# Side chains at the interface of a minibinder and a ferredoxin-type protein

The target is a bacterial 4Fe-4S ferredoxin-type domain-containing protein.

Target sequence: MGYHEWKSCIDACLQCAAVCNHCAASCTQEDDVNMMANCIALDMQCAAVCYTAAQLMSMGSDKAKAMCVICAELCEACGNECGKHDMKHCQECSQLCLACAQECRKMAA

Starting binder: MTKNIKKIFKKLNGNPESVVEEQIRLFKAVKKVGLDDDMAKRIKQSWILNIEEFLKRILSEEEVEEYIEYLEKEFEKVIKE

The two are predicted to dock like this:
Amino acid sequence: MGYHEWKSCIDACLQCAAVCNHCAASCTQEDDVNMMANCIALDMQCAAVCYTAAQLMSMGSDKAKAMCVICAELCEACGNECGKHDMKHCQECSQLCLACAQECRKMAA
Amino acid sequence: MTKNIKKIFKKLNGNPESVVEEQIRLFKAVKKVGLDDDMAKRIKQSWILNIEEFLKRILSEEEVEEYIEYLEKEFEKVIKE
């Protein structure tokens, strides 16, 4: 109960958190950092919630489904924002965040 | 919020109250999931370490310390509510 049952969602959250941190750090190296501000803010929030969700799911917490509701909403917002930008790190982040949002919605259902 | 902290937040995205308010609102939503105080404090520390590591890339050491001190106090209020 928990870890093995939820492994697909756990893996998606860990991948999403990692790429969001990578994307936030990469955004600070863009010529127009101000244009990236919304992406950076969502990346940081998304990474934090995804790590939290993965932790709760891995421990079999009865709070995991409620956390995945928050995670799904944030991953969708982050994926949509990052998808507006042509940089490779933004596109990678968008794809993994939207996939993670789908896993989290399935988990929360 | 002091003028110095508002200046730091403005560097981050042009609307510093909105950034801080979003982080606090998100932490409130996470706490409402039903986490006990010990788990909430562990999550707070994890989030703050991540935010601090990022801020060091764009802010001075003093600005990072002021931002993190402010945010930690606000998160602790949420835990105690």

Every structure and binding effect described here was predicted by computation, not measured.

## Helix 2, helix 3 and the loop between them

The first mutant changed the binder's L to A at position 26 and L to F at position 35. In helix 2, L26 had rested against the target's Q45, V49 and L74, while L35, in the following loop, met the target's L56 and K63. This mutant was a far weaker predicted hit than the starting design and could not be placed reliably. Alanine may have left a gap, or phenylalanine crowded the loop.

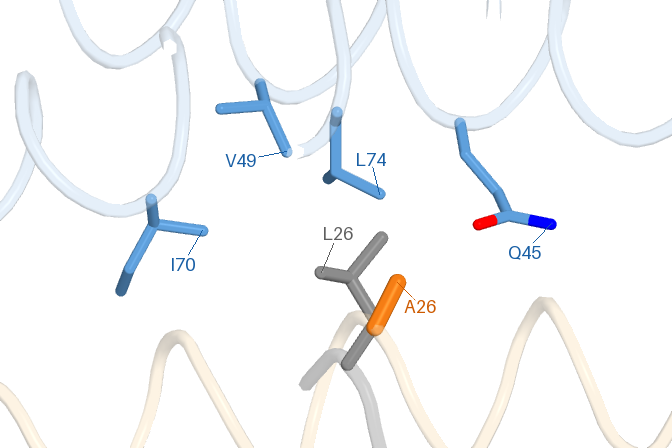
L26A near the target's Q45, V49 and L74, with the old side chain gray, the new one orange and target residues blue. Dashes in these pictures mark polar contacts in a single prediction; only those that persist from model to model count as bonds in the text.

Next came A to S at position 29, which grazed the target's I70, and I to L at position 43, which sat against its T52. As a result, predicted affinity fell. Both contacts survived, but the binder's W47 lost its hydrogen bond to the backbone of target A48, perhaps through a shift in packing.

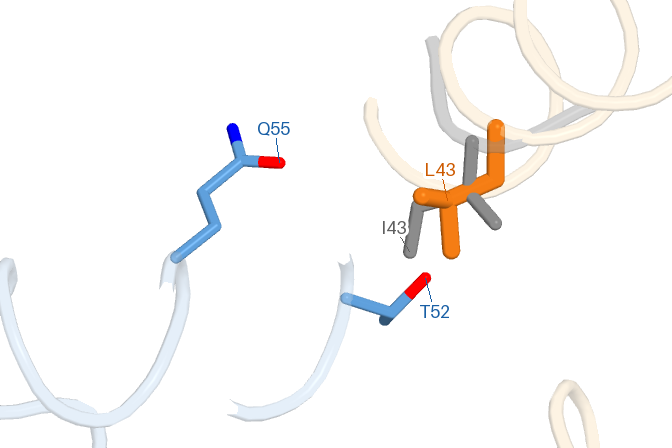
I43L beside the target's T52 and Q55.

R to V at position 57 replaced a helix 3 residue lying against the target's A25. This mutation sharply reduced modelled binding. Valine made no lasting contact, probably because it was too short to reach.

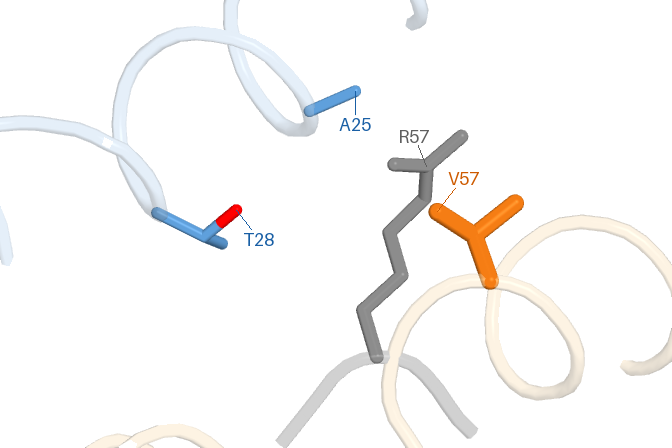
R57V near the target's A25 and T28.

L to R at position 35 swapped only the loop leucine touching the target's L56 and K63. The mutant was a much weaker predicted hit, with no dependable binding position. A positive charge may be unwelcome between a leucine and a lysine.

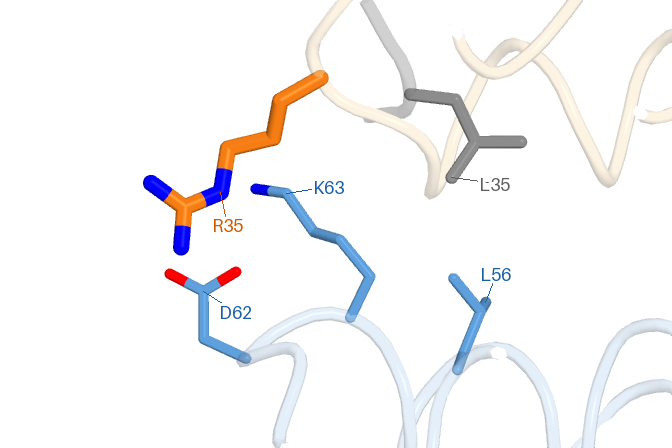
L35R laid onto the earlier design's pose, near the target's L56, D62 and K63.

In helix 3, I to L at position 51 was paired with F to Q at position 54. Both old residues touched the target's M44, and F54 also covered its A24, T28 and I40. Computed affinity dropped. L51 and Q54 still met M44, and Q54 hydrogen-bonded to the backbone of target N21, apparently a poor trade for the ring's broad coverage.

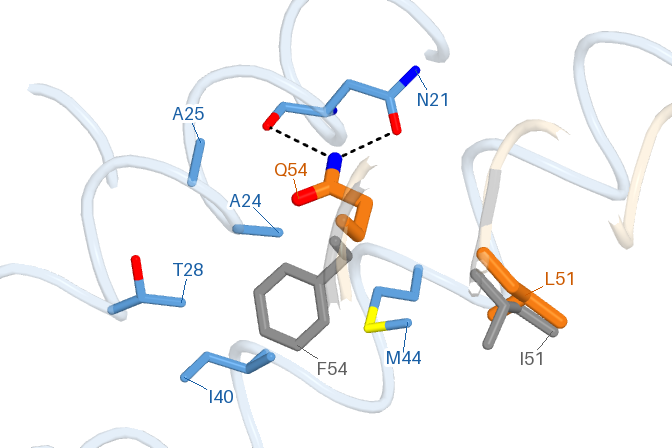
F54Q and I51L among the target's N21, A24, T28, I40 and M44.

## Around the target's M67

L to F at position 12, a loop residue brushing the target's A37, came with V to A at position 30, which lay against its M67. Together they greatly reduced predicted binding, and no clear pose emerged. Alanine may have covered the methionine poorly, though the two effects could not be separated.

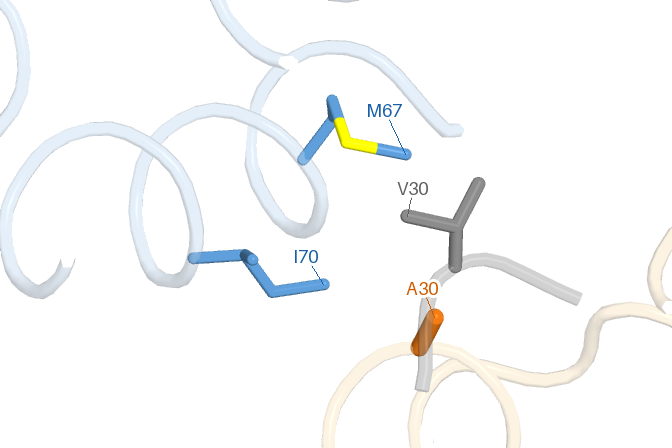
V30A near the target's M67 and I70.

Another mutant combined V to Y at position 30 with M to L at position 39, whose old residues touched the target's M67 and M59, respectively. It was a far weaker predicted hit, and its placement was uncertain. Tyrosine may have been too bulky for the valine's space.

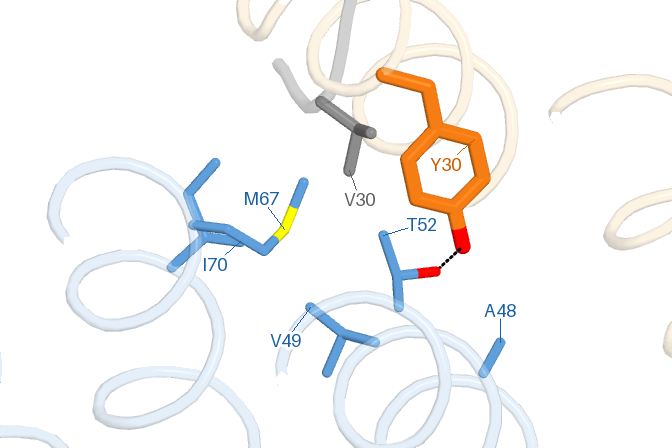
V30Y near the target's T52, M67 and I70.

V to N at position 30 changed the residue facing target M67 on its own. Much of the expected affinity was lost, and again no trustworthy complex formed. Asparagine is near valine in size but polar, so this site seemed to need both a compact shape and a nonpolar surface.

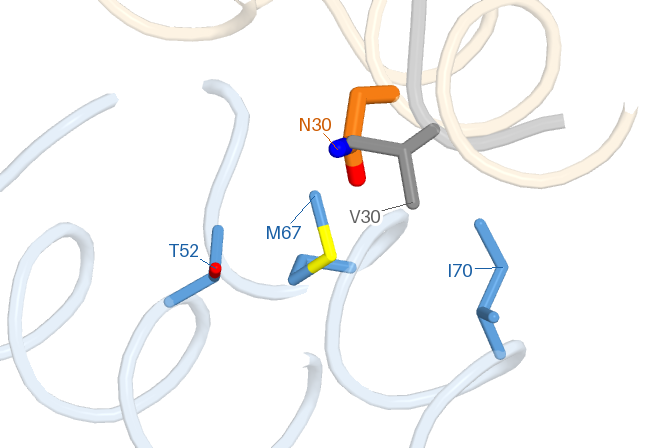
V30N laid onto the earlier design's pose, near the target's T52, M67 and I70.

## Around the target's Q45

N to A at position 13, which skimmed the target's A37, accompanied L to M at position 26, the leucine against its Q45, V49 and L74. The pair cut modelled binding heavily. A13 had no stable contact, and M26 kept V49 and L74 but missed Q45. Leucine's branched shape may fit here better than a flexible chain.

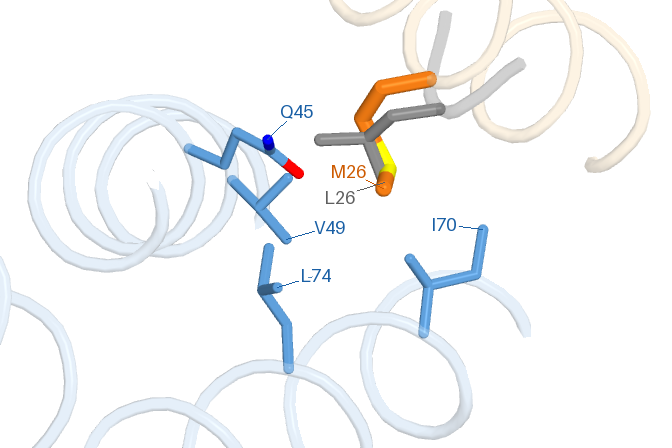
L26M near the target's Q45, V49 and L74.

E to D at position 22 shortened a helix 2 side chain that only just reached the target's Q45. This mutant was a stronger predicted hit and became the working design. D22 settled against Q45, suggesting that the shorter chain placed the same charge more snugly.

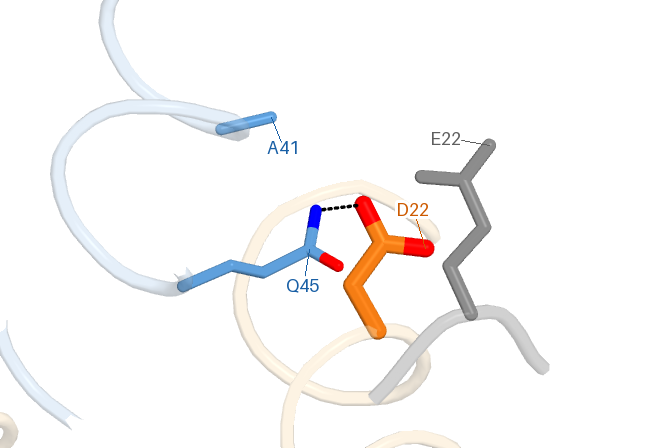
E22D beside the target's A41 and Q45.

Onto that design went L to H at position 12, still lightly touching the target's A37, and Q to L at position 23, which hydrogen-bonded to the backbone of its M44. Predicted affinity rose, and both mutations joined the working design. H12 had no steady partner, L23 leaned on target Q45, and the binder's I51 regained contact with M44. Nonpolar packing may have outweighed the lost hydrogen bond, although neither mutation was tested alone.

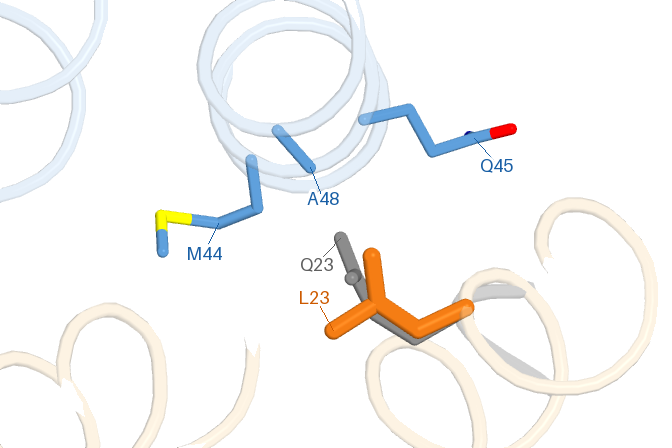
Q23L near the target's M44, Q45 and A48.

F to I at position 9, a helix 1 residue against the target's V33 and I40, was tried with L to F at position 26, beside its Q45, V49 and L74. Computed binding fell steeply below the working design's, leaving no convincing pose. The ring at position 26 may have crowded the site.

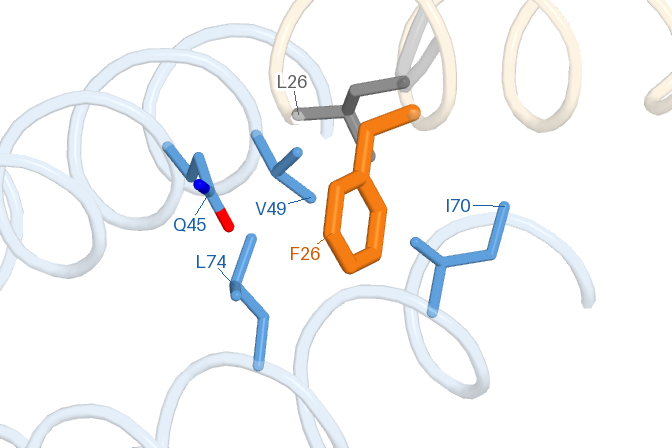
L26F near the target's Q45, V49 and L74.

## The flanks of the interface

V to Q at position 33 and L to Q at position 35 made two binder residues polar. The valine had touched the target's K63, A66 and M67, and the leucine its K63. The mutant was a far weaker predicted hit and could not be positioned with confidence. Glutamines probably covered this largely nonpolar patch poorly.

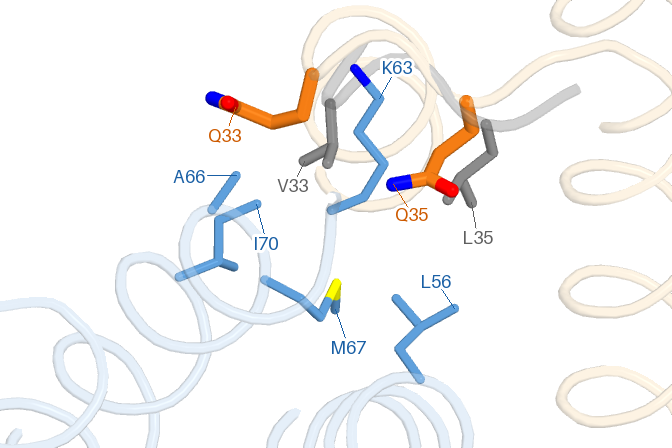
V33Q and L35Q near the target's L56, K63, A66 and M67.

F to D at position 9 and F to L at position 54 removed the rings facing the target's V33 and I40, and its A24, T28, I40 and M44, respectively. Predicted affinity declined. D9 made no persistent contact, and L54 kept only A24 and M44. The binder's V19 and D22 also lost touch with target M44 and Q45, suggesting a wider loosening.

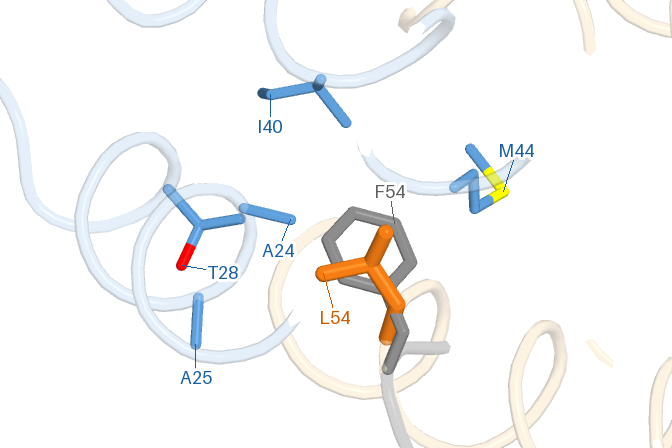
F54L near the target's A24, T28, I40 and M44.

I to L at position 51 and F to Q at position 54 were then repeated in the newer working design, where both old residues met target M44 and F54 still spanned A24, T28 and I40. This time they reduced modelled binding sharply. L51 held M44, while Q54 touched A24, A25 and M44 and hydrogen-bonded to the backbone of target N21 and A25. The binder's R57 gained target T28, but its V19 lost M44. Added hydrogen bonds again seemed unable to replace the ring.

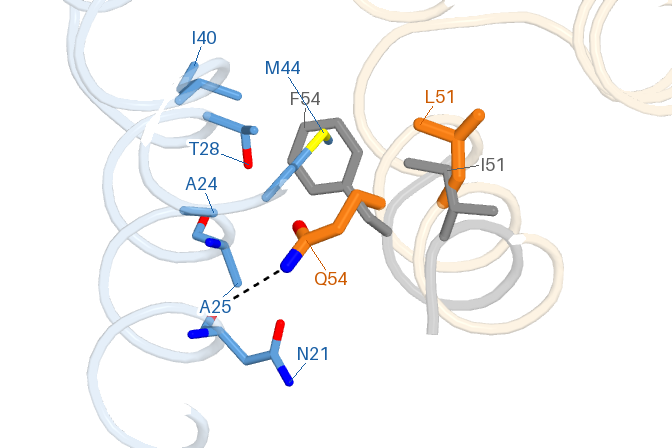
F54Q and I51L near the target's N21, A24, A25 and M44.

F to V at position 9, facing the target's V33 and I40, was combined with R to F at position 57, facing its A25. The mutant was a comparable predicted hit, and the working design stayed unchanged. V9 lost its contacts, F57 covered target A25 and T28, and the backbone of binder G14 hydrogen-bonded to target N34. Gains may have offset losses, and position 57 appeared to need reach more than charge.

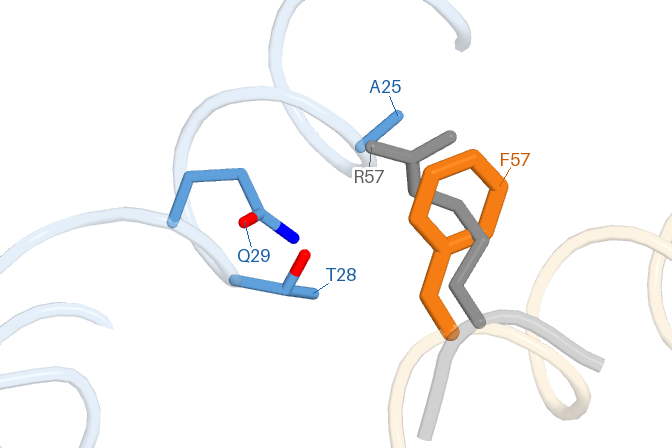
R57F near the target's A25, T28 and Q29.

I to R at position 8 replaced a helix 1 residue touching the target's V33 and N34, while N to I at position 15 replaced one with no regular target contact. Predicted affinity increased, and both were kept. R8 made no stable contact, and the binder's L26 and W47 lost target V49, but I15 nestled against the target's V33, A37 and I40. That nonpolar packing is a plausible explanation, though it was never isolated.

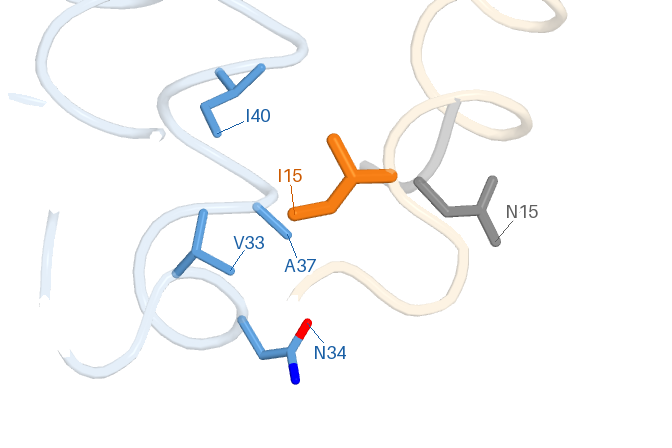
N15I near the target's V33, A37 and I40.

## What the target wants

The best design carried I8R, L12H, N15I, E22D and Q23L. It was predicted to bind far better than the starting design, with a confidently modelled interface.

Final binder: MTKNIKKRFKKHNGIPESVVEDLIRLFKAVKKVGLDDDMAKRIKQSWILNIEEFLKRILSEEEVEEYIEYLEKEFEKVIKE

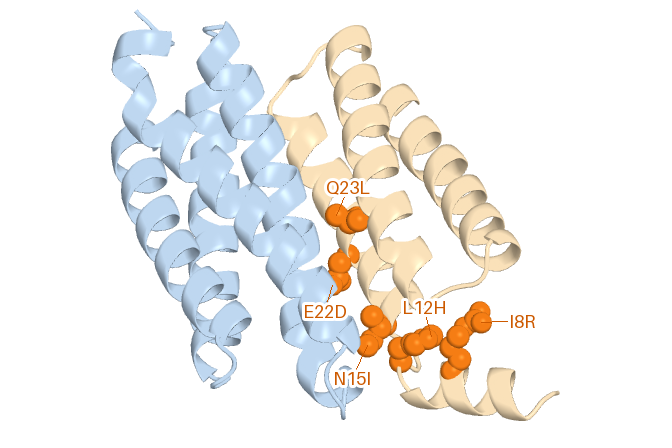
The final complex, with the target pale blue, the binder pale orange and the changed side chains as orange spheres.

The predictions favor a mostly nonpolar binder face. Binder V30 and V33 sit against the target's M67, L35 against its K63, and L26 against its Q45 and L74. Aromatic F54 spreads across the target's A24, T28, I40 and M44, and position 57 seems to need enough length to reach its A25. The binder's W47 and N50, never mutated, supply hydrogen bonds to the target's A48, T52 and N21.

The predictions also favor a short aspartate at position 22 beside the target's Q45 and, on evidence from paired mutations, aliphatic residues at positions 15 and 23. They argue against polar or charged residues at 30 and 35, and valine at 57. Replacing L26, V33 or F54 also looks risky, though each was only changed alongside another mutation.